# Nanobody variants against translationally controlled tumor protein 2

The target is translationally controlled tumor protein 2.

Target sequence: MLVYQDILTGDELLSDSFPYKEIENGMLWEVEGKNPSGEEGGEDEGVDDQAVKVVDIIDTFRLQEQPSFDKKQFVMFMKRYIKQLSPKLDSENQELFKKHIESATKFLMSKLKDFQFFVGESMEGEEGSLVFAYYREGATDPTFLYLAYGLKEIKC

Starting nanobody, numbered sequentially rather than by an antibody scheme: QVQLVESGGGLVQAGGSLRLSCAASGSTSSIKVMGWYRQAPGKQRELVAAIDSDGSTDYADSVKGRFTISRGNAKNTVYLQMNSLSVEDTAVYYCAALDNDYWFLALYEEAYDYWGQGTQVTVSS

Folding the sequences together gives this model.
Amino acid sequence: MLVYQDILTGDELLSDSFPYKEIENGMLWEVEGKNPSGEEGGEDEGVDDQAVKVVDIIDTFRLQEQPSFDKKQFVMFMKRYIKQLSPKLDSENQELFKKHIESATKFLMSKLKDFQFFVGESMEGEEGSLVFAYYREGATDPTFLYLAYGLKEIKC
Amino acid sequence: QVQLVESGGGLVQAGGSLRLSCAASGSTSSIKVMGWYRQAPGKQRELVAAIDSDGSTDYADSVKGRFTISRGNAKNTVYLQMNSLSVEDTAVYYCAALDNDYWFLALYEEAYDYWGQGTQVTVSS
Repeated sequence: MLVYQDILTGDELLSDSFPYKEIENGMLWEVEGKNPSGEEGGEDEGVDDQAVKVVDIIDTFRLQEQPSFDKKQFVMFMKRYIKQLSPKLDSENQELFKKHIESATKFLMSKLKDFQFFVGESMEGEEGSLVFAYYREGATDPTFLYLAYGLKEIKC
Repeated sequence: QVQLVESGGGLVQAGGSLRLSCAASGSTSSIKVMGWYRQAPGKQRELVAAIDSDGSTDYADSVKGRFTISRGNAKNTVYLQMNSLSVEDTAVYYCAALDNDYWFLALYEEAYDYWGQGTQVTVSS
């Protein structure tokens, strides 16, 4: 079993039980979540007075939802995150990160108003990665995006 | 702390030239990028030009070939030479500084750590 930890906080953010696709030259991992029982995604959770299970990824990794980020907040997050993460990458990955992170940042920026934002279980969002979730048009299940270069693979 | 002071703004006829200067003072050793932004009346502030510590430059398409950003030697001063000015160049020009190594951040005004008070450039028709 492989677990993917936030390099900066040690929080477990994902595992190999959730297959991913690489996008943006490997800077982002795209992971499909599932709502329980086929119900519509997050917008119904706030008004349902029945016991409702959360999205599988959120429940499994105890992801903690954050307030929405505007452009200024997101740029400040990316600036801090890049500064903290870059020295922890090996030289090959530092080169790839420098080469490709701009395109990934623009991609995320284009979707900011559509995202729910999460941090790992420790809630150290000032120290580690954000995890992003959105619904594709017509989708009943959310799509999650991870900053892949900030994840460390741990064999359990 | 870093302080940025612009100079060289003023009134100029279309087709003319101006040279802006920005002097950085204080704890300037951490500055990696300096740049010029402008804000015309009723418009959003936009990047004009940026230069890093290695001398690499970037320009807005609207000023390419007409404007040149350059650095003074060890004094953390940047210059903006503006040639072939037109009325569309009328704006307040701001100097900005960024203490981060990732060059692409220079494209986002939100990333800049320090800003000058601005200098007015007016191009008469």

All structures and mutation effects described here come from computational prediction, not from measurement.

## p.Leu98Ala

The mutation p.Leu98Ala, in the binder's CDR3 loop, is predicted to be harmful relative to the starting design, which remains the baseline. Leu98 grazes target Lys79, whereas alanine keeps no stable contact. The longer side chain may also support the loop's shape.

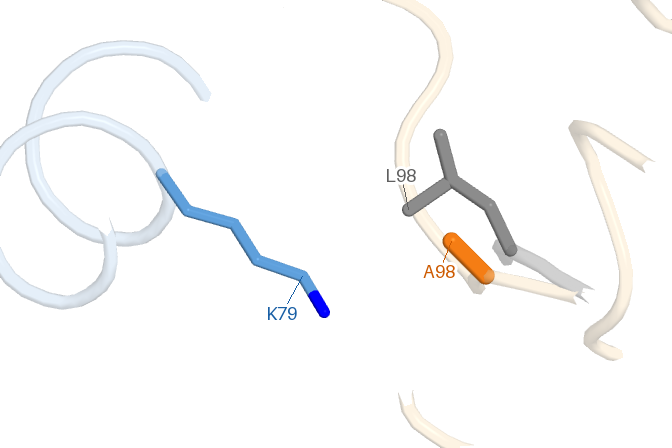
p.Leu98Ala near target Lys79, with the old side chain gray, the new one orange and target residues blue. Each close-up shows one of several predicted models, with close polar atoms joined by dashes; the text counts only contacts that most of the models share.

## p.Leu98Glu and p.Tyr102Leu

Together, p.Leu98Glu and p.Tyr102Leu are predicted to be very harmful. In the baseline, binder Tyr102 lies against target Ile82, Ser86, Phe97, Lys98 and Ile101 and hydrogen-bonds to Ser86. The mutant cannot be placed reliably on the target, so its contacts offer no explanation, and neither mutation can be blamed alone. Both are dropped.

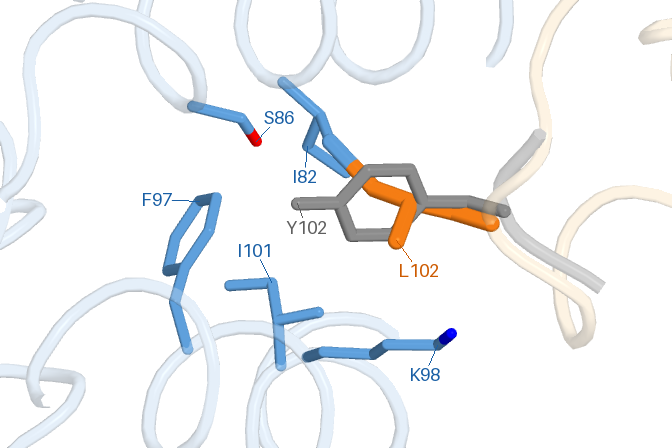
p.Tyr102Leu with target Ile82, Ser86, Phe97, Lys98 and Ile101.

## p.Tyr102Phe

The prediction for p.Tyr102Phe is that it is harmless but brings no gain. Phenylalanine meets the same target residues as tyrosine and gives up only the hydrogen bond to Ser86. This suggests that the ring matters more than the hydroxyl on this largely hydrophobic patch. The baseline keeps tyrosine.

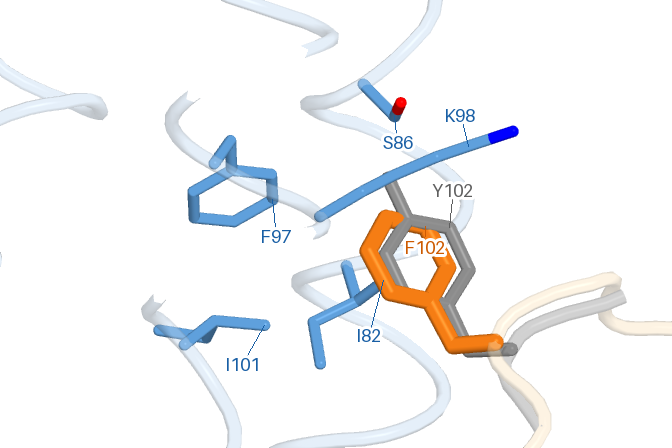
p.Tyr102Phe among target Ile82, Ser86, Phe97, Lys98 and Ile101.

## p.Glu110Phe

A design carrying p.Glu110Phe is predicted to be about level with the baseline. Binder Glu110 rests against target Lys72, and phenylalanine extends that contact to Val75 and Met76. Covering more hydrophobic surface here yields no evident benefit, and glutamate stays.

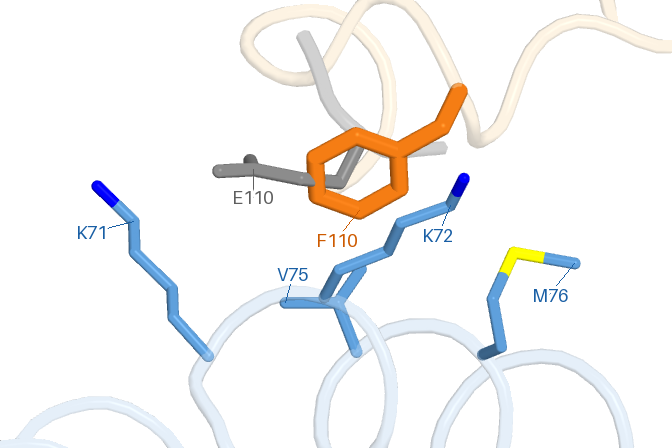
p.Glu110Phe beside target Lys71, Lys72, Val75 and Met76.

## p.Leu107Gln

The CDR3 mutation p.Leu107Gln is predicted to be helpful, and it enters the baseline. Leucine has no lasting contact with the target, while glutamine brushes target Glu102 and Lys106. A polar amide plausibly suits these charged neighbors better than a hydrocarbon does, although the contacts are light.

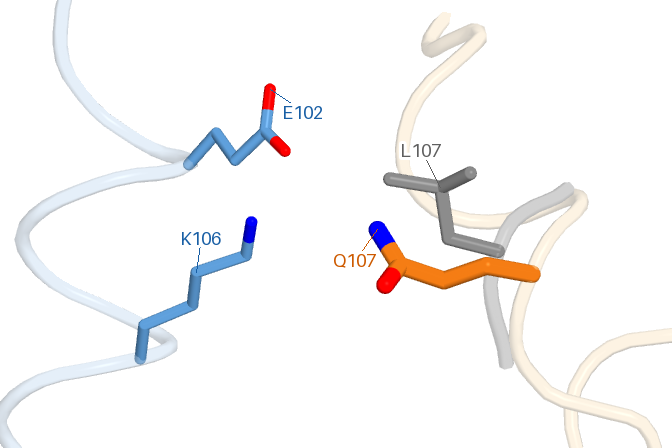
p.Leu107Gln near target Glu102 and Lys106.

## p.Leu98Ile and p.Phe104Ser

Combining p.Leu98Ile with p.Phe104Ser is predicted to be harmful, and neither is kept. Ile98 loses the packing that Leu98 makes with target Lys79. Binder Phe104 covers target Ile82, Ile101, Glu102 and Thr105, whereas serine offers only backbone and side-chain hydrogen bonds to Glu102.

Binder Trp103 now meets target Lys79, Ile82 and Glu102, but binder Leu105 and Ala111 lose their interactions with Lys79, and binder Glu110 leaves target Val75. The new contacts apparently fail to repay the losses, though the two mutations' shares are unresolved.

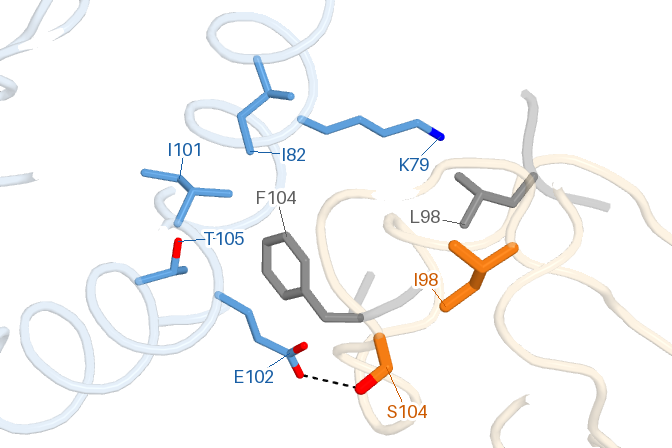
p.Phe104Ser and p.Leu98Ile with target Lys79, Ile82, Ile101, Glu102 and Thr105.

## p.Asp101Glu and p.Ala111Asp

The pair p.Asp101Glu and p.Ala111Asp is predicted to be strongly harmful, leaving the baseline unchanged. Glu101 turns a glancing contact with target Lys98 into a salt bridge, and Asp111 replaces a backbone hydrogen bond to target Lys79 with another salt bridge. However, the binder shifts, and its Tyr102 loses the hydrogen bond to target Ser86 and the packing against Phe97 and Lys98. The charge pairs may come at the expense of overall fit.

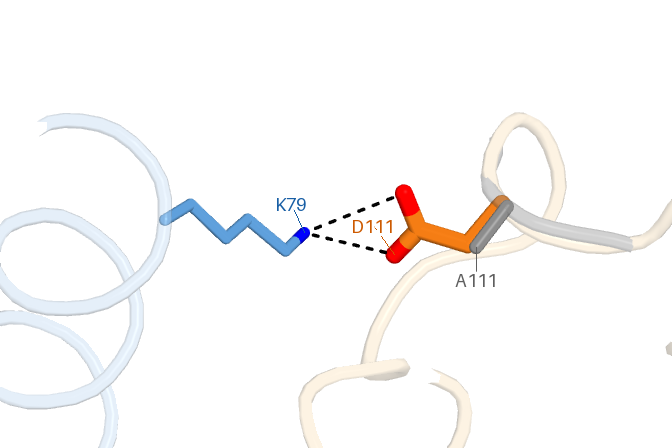
p.Ala111Asp at target Lys79, with the baseline binder superimposed on the new pose.

## p.Tyr102Arg

On its own, p.Tyr102Arg is predicted to be harmful and is not retained. Arginine preserves the hydrogen bond to target Ser86 and contact with Ile82 and Lys98, but not with Phe97 or Ile101. Binder Asn100 and Glu110 gain contacts with target Lys79 and Lys71, respectively. Since phenylalanine is tolerated here, the likely cost is the ring's hydrophobic packing.

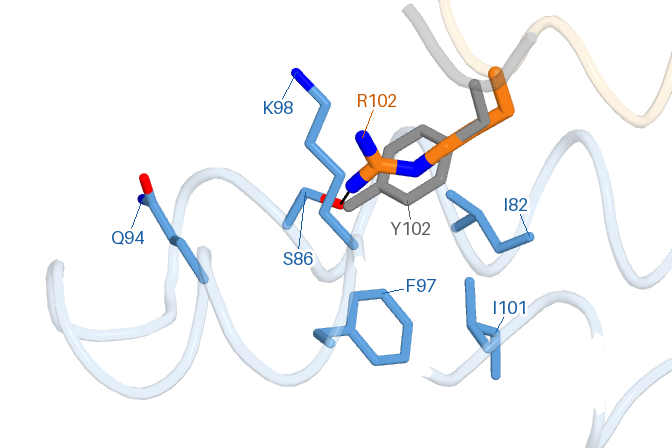
p.Tyr102Arg with target Ile82, Ser86, Gln94, Phe97, Lys98 and Ile101.

## p.Ala111Asp

Without a partner mutation, p.Ala111Asp is predicted to be very harmful, so alanine stays. A salt bridge again replaces the backbone hydrogen bond to target Lys79, and the binder again moves. Its Asp101 and Leu105 gain contacts, but its Tyr102, Phe104 and Tyr108 part from target Phe97, Ile82 and Lys71, respectively. Aspartate alone therefore suffices for a large penalty, probably because accommodating it unseats the aromatic side chains.

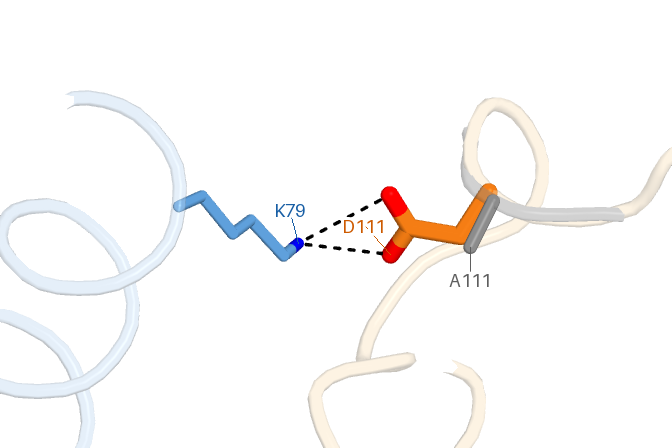
p.Ala111Asp and target Lys79, with the baseline binder overlaid on the new pose.

## p.Asp99Ala

The mutation p.Asp99Ala is predicted to be neutral and is not adopted. Binder Asp99 only skims target Lys83, and alanine has no persistent contact. Despite the complementary charges, that interaction seems to contribute little in this baseline.

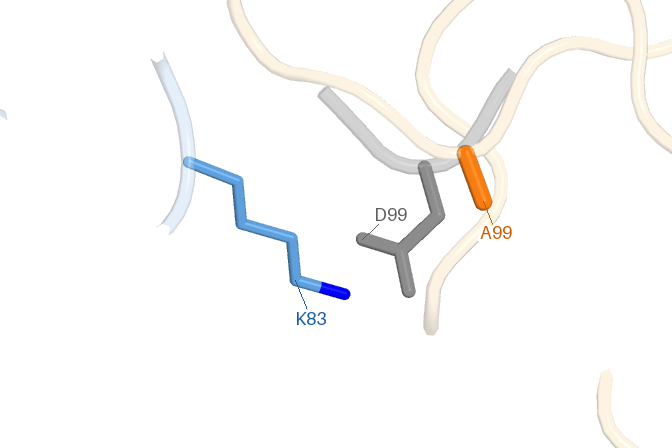
p.Asp99Ala near target Lys83.

## p.Trp103Leu

A helpful effect is predicted for p.Trp103Leu, which joins p.Leu107Gln in the baseline. Neither tryptophan nor leucine holds a steady target contact, so direct packing does not explain the gain. Nearby, binder Asp99 forms a salt bridge with target Lys79, and binder Asn100 hydrogen-bonds to that lysine's backbone. The smaller side chain may let CDR3 settle differently.

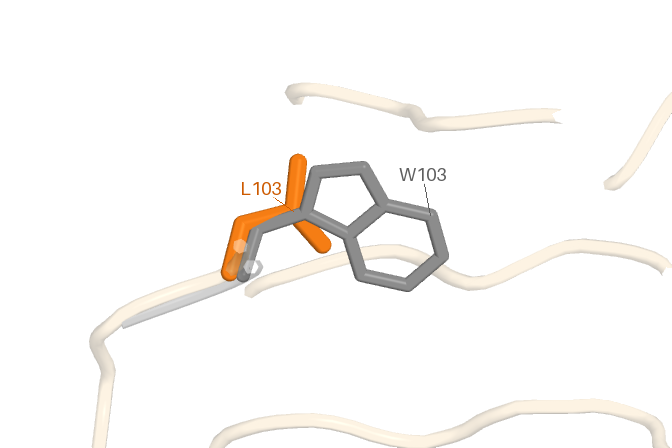
p.Trp103Leu, with no target residue near enough to be drawn.

## p.Phe104Leu

The mutation p.Phe104Leu is predicted to be severely harmful, and the baseline keeps phenylalanine. The ring spans target Ile82, Ile101, Glu102 and Thr105, while leucine reaches only Thr105. Hydrophobic character alone appears insufficient, as this helical surface seems to call for a broad, flat side chain.

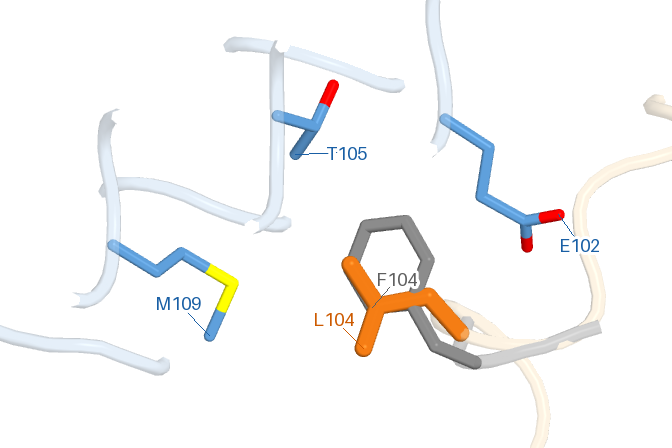
p.Phe104Leu with target Glu102, Thr105 and Met109, the baseline binder superimposed on the new pose.

## p.Phe104Met and p.Ala111Arg

Introduced together, p.Phe104Met and p.Ala111Arg are predicted to be very harmful and are discarded. They remove the binder's Phe104 ring and put a long, positive side chain where its backbone bonds to target Lys79. Lost packing and charge repulsion are both plausible, but no reliable arrangement of the complex emerges to support either.

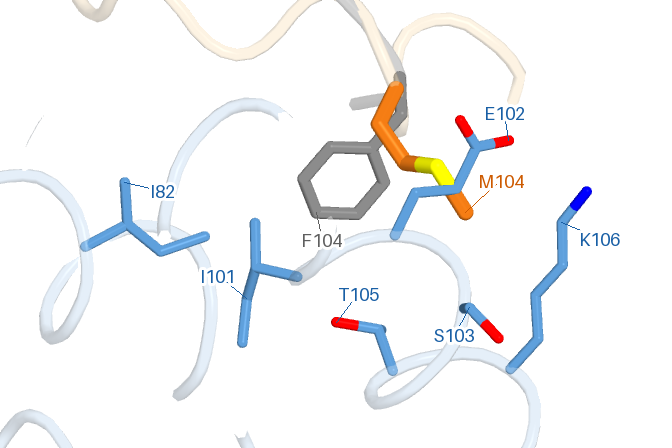
p.Phe104Met overlaid on the baseline pose, with target Ile82, Ile101, Glu102, Ser103, Thr105 and Lys106.

## p.Tyr102Arg and p.Phe104Asn

Pairing p.Tyr102Arg with p.Phe104Asn is predicted to be highly harmful, and the baseline stands. Of tyrosine's target partners, Arg102 retains only Lys98, which brings like charges together. Asn104 touches target Ile101 and Glu102 but loses Ile82 and Thr105.

Elsewhere in the binder, Leu98 and Leu105 gain packing, Asn100 and Asp101 lose hydrogen bonds, and Asp58 approaches the similarly charged target Glu102. Removing both rings probably strips away much of the interface's hydrophobic core.

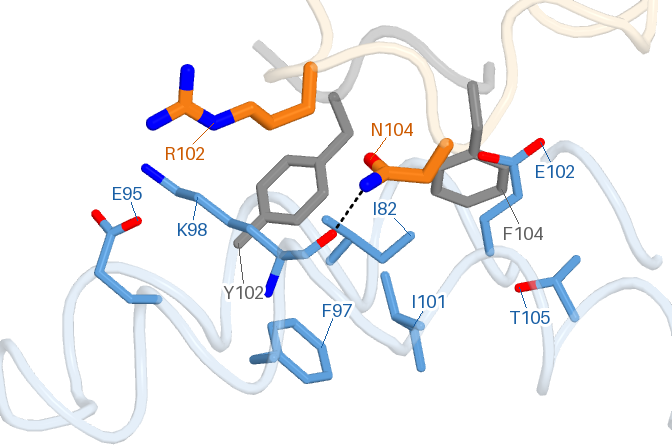
p.Tyr102Arg and p.Phe104Asn with target Ile82, Glu95, Phe97, Lys98, Ile101, Glu102 and Thr105.

## p.Val33Ile and p.Asn100Thr

The combination of p.Val33Ile in CDR1 and p.Asn100Thr in CDR3 is predicted to be helpful, and both are kept. Binder position 33 has no stable target contact before or after, and Thr100 gives up asparagine's hydrogen bond to the backbone of target Lys79. That lysine gains packing from binder Leu98 and loses its salt bridge to binder Asp99. These exchanges do not clearly explain the improvement, and neither mutation can be credited separately.

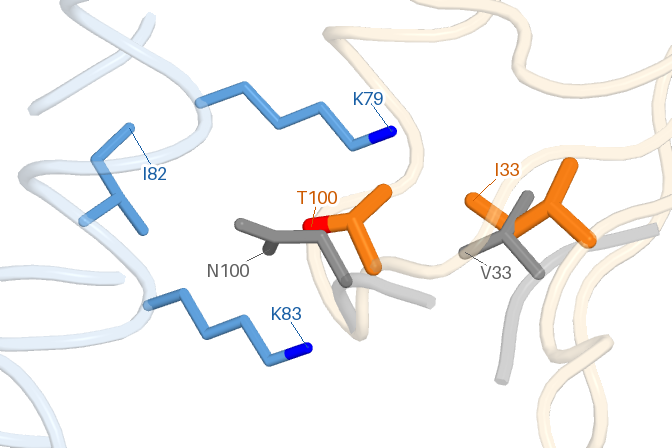
p.Asn100Thr and p.Val33Ile with target Lys79, Ile82 and Lys83.

## The design with p.Val33Ile, p.Asn100Thr, p.Trp103Leu and p.Leu107Gln

The best design carries these four mutations. It is predicted to be far better than the start, and its interface is modelled with confidence.

Final sequence: QVQLVESGGGLVQAGGSLRLSCAASGSTSSIKIMGWYRQAPGKQRELVAAIDSDGSTDYADSVKGRFTISRGNAKNTVYLQMNSLSVEDTAVYYCAALDTDYLFLAQYEEAYDYWGQGTQVTVSS

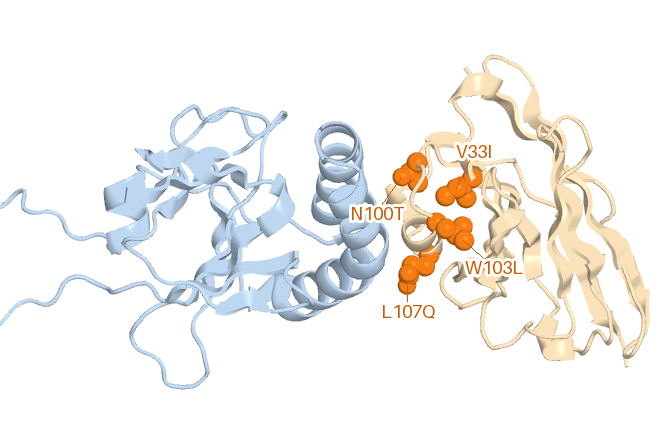
The whole final complex, with the target pale blue, the binder pale orange and side chains that differ from the start as orange spheres.

## What the predictions favor

The predictions favor a CDR3 that lays aromatic rings across the target's helices. Binder position 102 suits tyrosine or phenylalanine against target Ile82, Phe97, Lys98 and Ile101, with the Ser86 hydrogen bond apparently optional. Position 104 favors phenylalanine over target Ile82, Ile101, Glu102 and Thr105. Every design replacing it fares worse, although only leucine is tested alone.

Target Lys79 is the other focus. Binder Leu98 and Leu105 pack against it, Asp113 supplies a salt bridge, and Ala111 a backbone hydrogen bond. Leucine is preferred at 98, and small, uncharged alanine at 111. Binder Tyr108 covers target Lys71, Val75 and Met109, though it, Leu105 and Asp113 are never varied. Binder Glu110, beside target Lys72 and Val75, and Asp99, which ends up paired with target Lys83, each tolerate a substitution in earlier baselines.

The predicted gains arise around these anchors: polar glutamine at binder position 107, leucine at 103, and Ile33 together with Thr100. The predictions argue against nonaromatic replacements at 102 or 104, trimming Leu98 to alanine, and adding a salt bridge at 111 that displaces the binder's rings.